User: What surface of the target, a cupin from Gammaproteobacteria, does this minibinder cover?

Target: MKNFYFCKILSLLVLIVWSGQLYAADAPLNTTFELPAMLQGQEMRIVEVNLAPGQASSPHRHNAHVYVYVLQGEVEMQVRGGPIRRLKVGDTFYELPDDIHQVSRNVSTSAPAKFLVHMIKKAGEPATVPVP

Starting binder: MLEKISLKEFEELREKSNDPNTKTFKLKGGFEITFNVIAVSKDEIIGMFVILKDGEPIETIYFRYKQ

Advisor: It covers a face made mostly of strands, including the target's F33, M44, Y67, Y69, Y94, H118 and I120. The binder lays its own strands against it, largely through hydrophobic side chains. All structures and effects described here are computed, not measured in an experiment.

User: With the starting design as the baseline, what does N21→A + T22→S do?

Advisor: It is predicted to impair binding. In binder strand 2, N21 hydrogen-bonds to target Y67 and G90 and rests on T92, whereas alanine meets only Y69. Position 22 trades a faint contact with target Y94 for one with Y67. The lost polar contacts may be the cost.

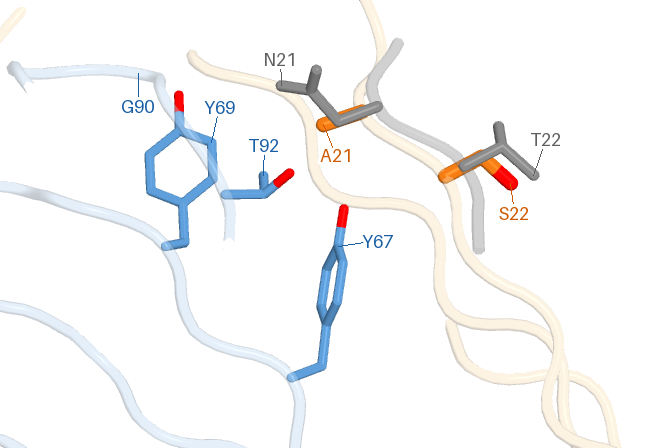
N21→A + T22→S beside target Y67, Y69, G90 and T92, with old side chains gray, new ones orange and target residues blue. Dashes in these pictures mark polar contacts in a single prediction; a bond that most other predictions lack is treated as absent in the text.

User: What about F49→I in strand 4?

Advisor: Predicted affinity decreases. Phenylalanine spans target M44 and H118, but isoleucine reaches only M44, possibly leaving a gap. Binder N21 also loses its hydrogen bond to target G90.

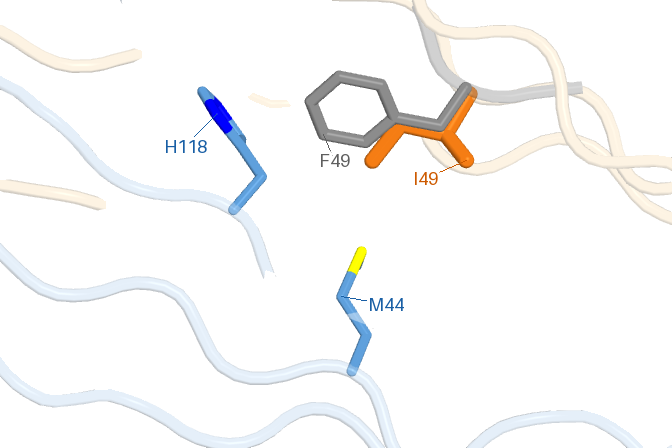
F49→I with target M44 and H118.

User: And T22→S + E59→K?

Advisor: The modelled interface deteriorates. Serine again grazes target Y67, and position 59 in strand 5 stays on target P36 despite its reversed charge. Some packing appears elsewhere, but binder N21 loses its backbone bond to target Y67 and binder I51 leaves target L39. Neither mutation can be singled out.

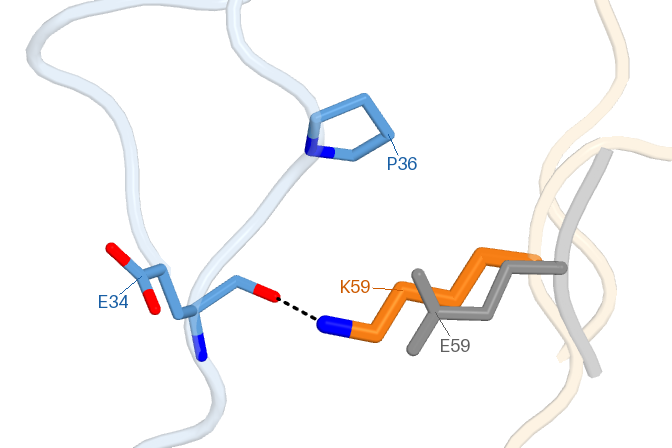
E59→K near target E34 and P36, with the old binder laid onto the new pose.

User: How does K23→R + F25→L + F31→Y fare?

Advisor: This variant is predicted to bind far more weakly, and it cannot be placed reliably. In the baseline, K23 lies against target Y67 and Y94, F25 against target H65, V66, Y94 and L96, and F31 against target M38 and L39. Disturbing any of these could be responsible.

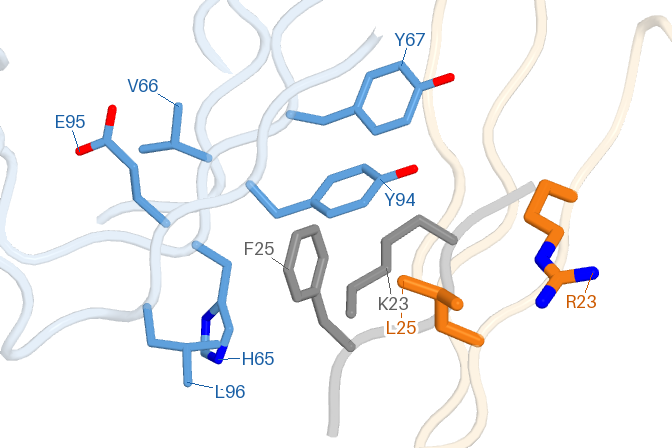
F25→L and K23→R on the earlier design's pose, near target H65, V66, Y67, Y94 and L96.

User: What does K23→I do alone?

Advisor: The predicted effect is strongly negative, leaving the binding arrangement uncertain. Lysine's long, flexible chain can lie along the rings of target Y67 and Y94 and ends in a positive charge, which aromatic faces attract. Isoleucine may lack both the reach and the charge this site needs.

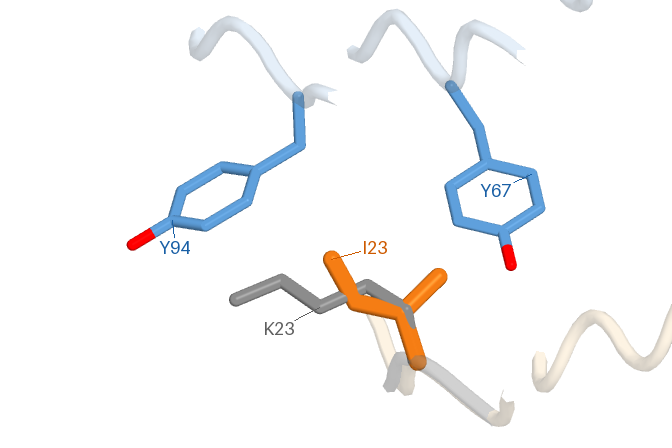
K23→I with target Y67 and Y94.

User: What happens with K26→R + Y65→Q?

Advisor: Predicted affinity decreases sharply, and no dependable pose emerges. Binder K26 bonds to target H65 through its backbone, which arginine could also do. Binder Y65, in strand 5, covers target L29, L71 and L116 and hydrogen-bonds to E48, so losing its ring is the likelier cause.

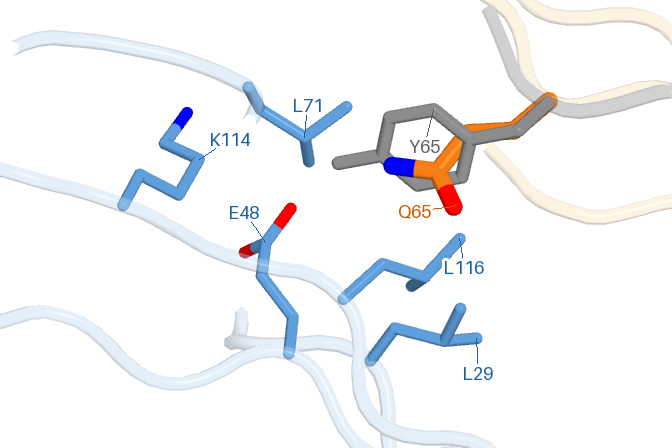
Y65→Q on the earlier design's pose, near target L29, E48, L71 and L116.

User: And F31→Y + Y65→F + Q67→R?

Advisor: The modelled interface deteriorates greatly, and its new contacts cannot be read. Phenylalanine lacks a hydroxyl to offer target E48, tyrosine adds one near hydrophobic target M38 and L39, and arginine puts a positive charge near target K114. Each is a plausible liability.

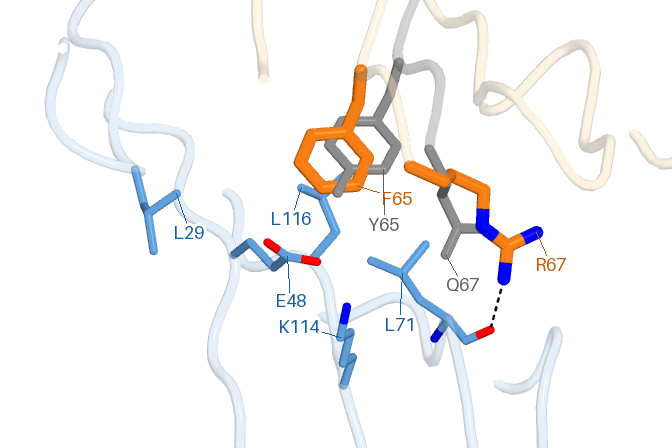
Y65→F and Q67→R with target E48, L71, K114 and L116.

User: What is the effect of L2→V + N21→D?

Advisor: The pair is predicted to impair binding. In strand 1, valine keeps target F33 and gains T31, but gives up L29 and I46. Aspartate only brushes target Y67 and T92, without asparagine's hydrogen bonds. A new contact between binder L27 and target I120 apparently does not compensate.

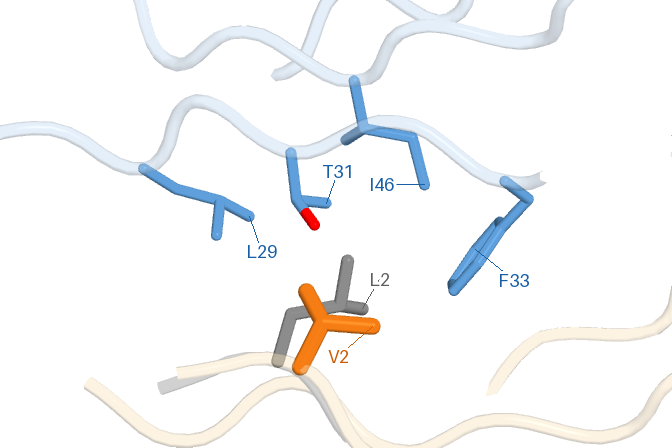
L2→V with target L29, T31, F33 and I46.

User: How about I33→V + V37→M + Q67→V?

Advisor: Predicted affinity is essentially unchanged, so the starting design remains the baseline. In strand 3, V33 still meets target I120, while M37 keeps target Y67 and Y69 and adds H118. Binder position 67 loses only faint contacts. The mutations may each be tolerated, or their effects may cancel.

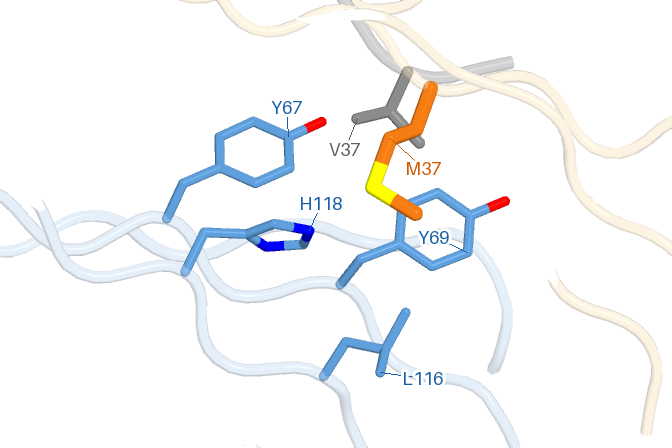
V37→M with target Y67, Y69, L116 and H118.

User: What does K23→L + F31→I give?

Advisor: It is predicted to bind much more weakly, with no trustworthy placement. Binder position 31 loses its ring beside target M38 and L39. Since isoleucine alone is so damaging at binder position 23, leucine beside target Y67 and Y94 might suffice to explain this.

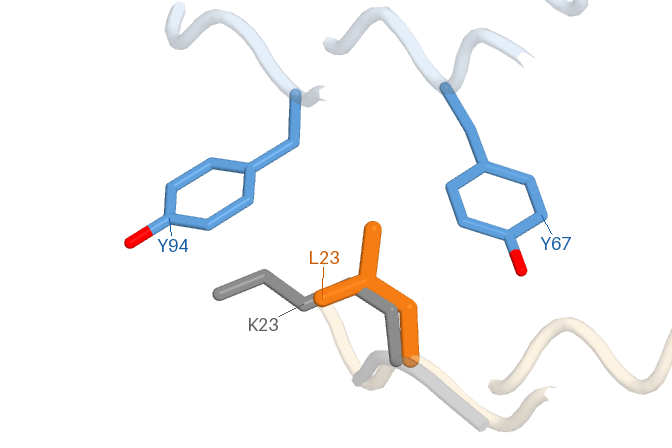
K23→L with target Y67 and Y94.

User: And F35→W + A39→S in strand 3?

Advisor: The predicted effect is negative. Tryptophan keeps target Y67 and H118 but loses M44 and I120, and serine drops a marginal contact with target Y69. Binder N21 also loses its hold on target Y67, G90 and T92, suggesting that the larger ring disturbs the nearby fit.

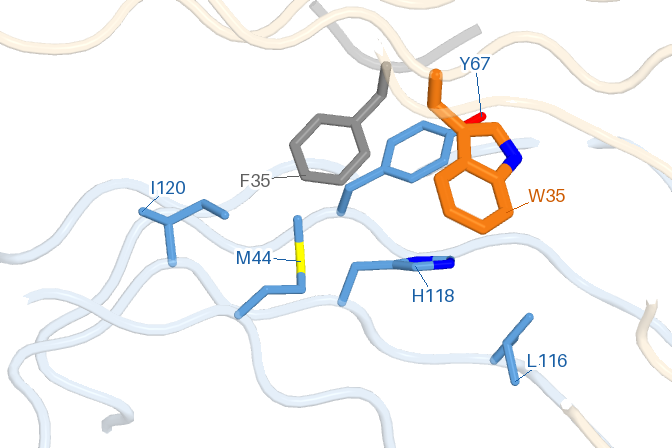
F35→W with target M44, Y67, H118 and I120.

User: What about T22→S + G47→I + F49→I?

Advisor: The modelled interface improves, and this variant becomes the baseline. Glycine makes no steady contact, whereas I47 reaches target H118, the residue that binder position 49 gives up while keeping target M44. S22 merely skims target Y67. Because F49→I alone is unfavorable, I47 plausibly fills the vacated space, though its contribution is not isolated.

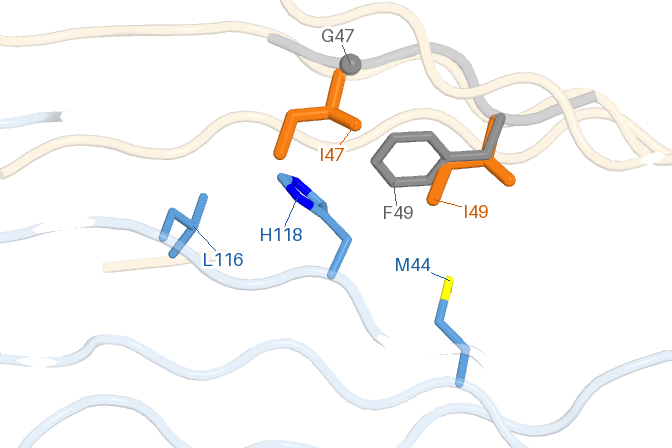
F49→I and G47→I with target M44, L116 and H118.

User: On that baseline, what does F35→I do?

Advisor: Predicted affinity increases, and the mutation is carried forward. Isoleucine retains target M44, Y67 and H118 while releasing I120. Other contacts rearrange: binder I49 and I61 gain target F33 and binder I33 gains target L35, while binder I47 leaves target H118. A more compact hydrophobic side chain may let the strands settle better.

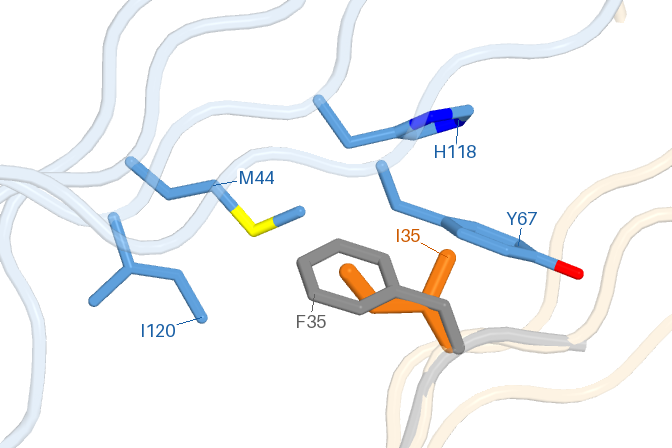
F35→I near target M44, Y67, H118 and I120, with the old binder laid onto the new pose.

User: How does V37→A + L52→K + Y65→T compare?

Advisor: It is predicted to impair binding severely, and its pose is unresolved. Binder L52 has no steady target contact, but V37 sits on target Y69, and binder Y65 engages target E48, L71 and L116. Shortening these two probably removes useful packing and the hydrogen bond to E48.

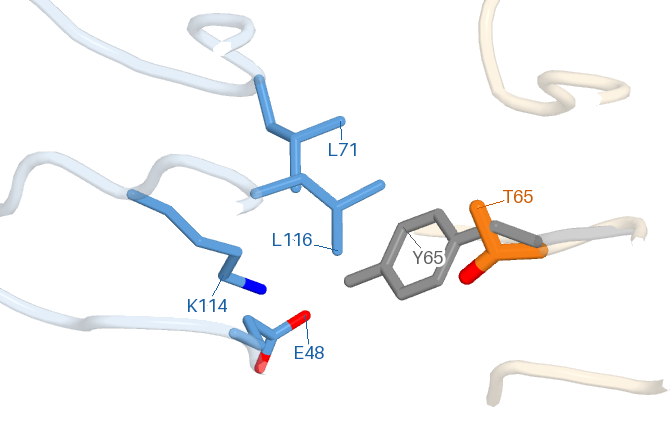
Y65→T on the earlier design's pose, near target E48, L71, K114 and L116.

User: What happens with N18→G + A39→P?

Advisor: This variant is predicted to bind more tightly and becomes the baseline. Loop position 18 has no steady target contact either way, and proline, like alanine, only grazes target Y69. Elsewhere, binder N21 gains target Y69 and binder I47 regains target H118. The mutated residues' own contacts do not explain the gain, so a backbone effect is possible.

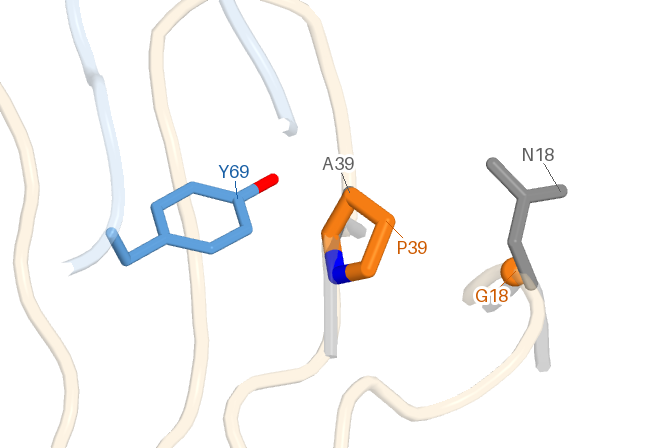
A39→P and N18→G with target Y69.

User: And L2→V + I33→R + I47→V?

Advisor: Predicted affinity decreases steeply, with no reliable arrangement to inspect. In the baseline, L2 touches target T31 and I46, I33 touches target I120, and I47 touches target H118. Arginine brings charge to a hydrophobic contact and both valines shorten the reach, so any of them could contribute.

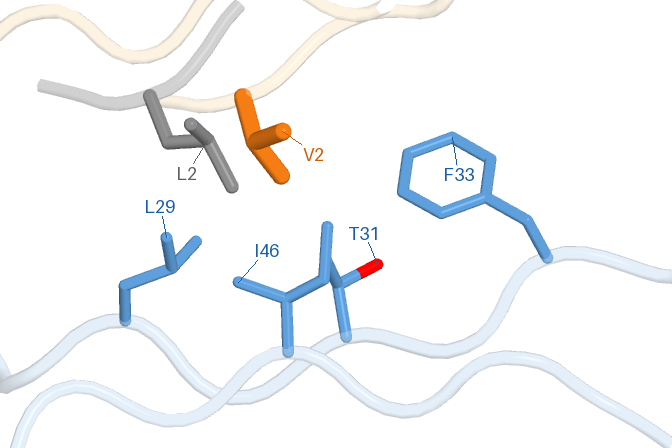
L2→V with target L29, T31, F33 and I46.

User: What does I35→Q + I49→L + I51→Q do?

Advisor: The modelled interface deteriorates greatly. Q35 keeps target Y67 but loses M44 and H118, while L49 stays on target M44 and Q51 meets target P36 as well as L39. Binder Q67 also loses a hydrogen bond to target K114. Placing polar amides against hydrophobic surface is a likely cost.

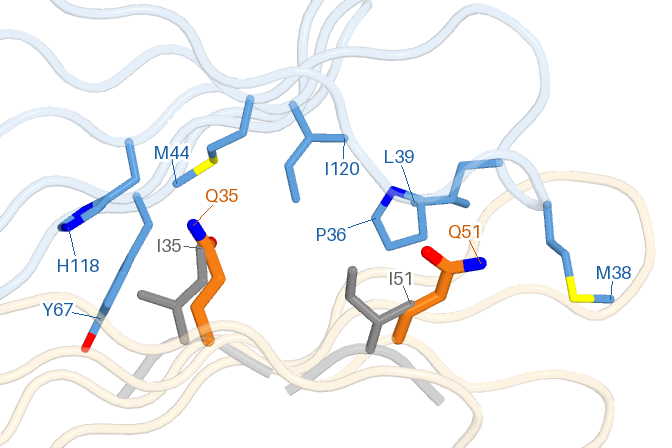
I35→Q and I51→Q with target P36, L39, M44, Y67 and H118.

User: How about K23→E + E59→Q?

Advisor: The predicted effect is strongly negative. Glutamate still lies against target Y67 and Y94, and position 59 stays at the fringe of target P36. However, the binder shifts, and its F25 loses target V66 and L96. This suggests that the charge at position 23 matters beyond simple contact.

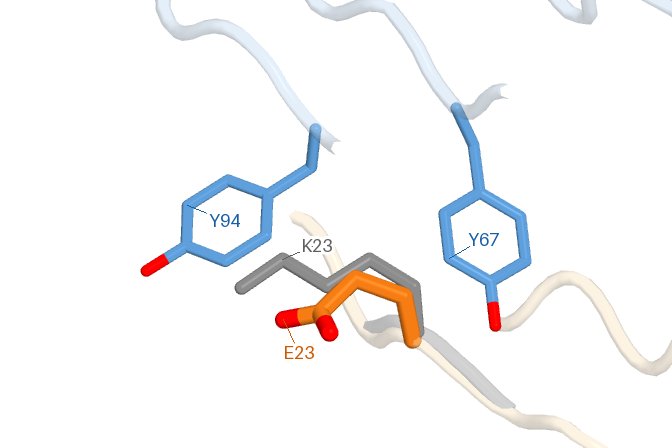
K23→E near target Y67 and Y94, with the old binder laid onto the new pose.

User: Which design comes out best overall?

Advisor: The one carrying N18→G + T22→S + F35→I + A39→P + G47→I + F49→I. It is predicted to bind far more tightly than the starting design, and its interface is modelled with confidence.

Final binder: MLEKISLKEFEELREKSGDPNSKTFKLKGGFEITINVIPVSKDEIIIMIVILKDGEPIETIYFRYKQ

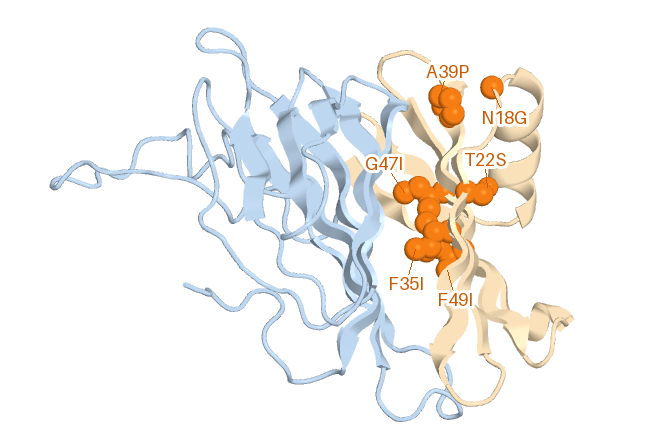
The whole final complex, with the target pale blue, the binder pale orange and side chains that differ from the start as orange spheres.

User: What does this target want from a binder?

Advisor: The predictions favor a hydrophobic center, with isoleucines at binder positions 35, 47 and 49 jointly covering target M44, Y67 and H118. Around it, binder V37 and I45 meet target Y69, binder I33 meets target I120, binder F31 and I51 meet target L39, and binder F63 meets target F33 and I46.

They also favor keeping binder K23 against target Y67 and Y94, the aromatic F25 beside it, and binder Y65, which combines packing on target L71 and L116 with a hydrogen bond to E48. Of these three, only K23 is supported by a single mutation.

They disfavor aliphatic or acidic replacements for binder K23, and shrinking F49 without other changes. Judging from combined mutations, they also disfavor tryptophan at binder position 35, polar or charged residues in the hydrophobic center, and replacing N21 or Y65.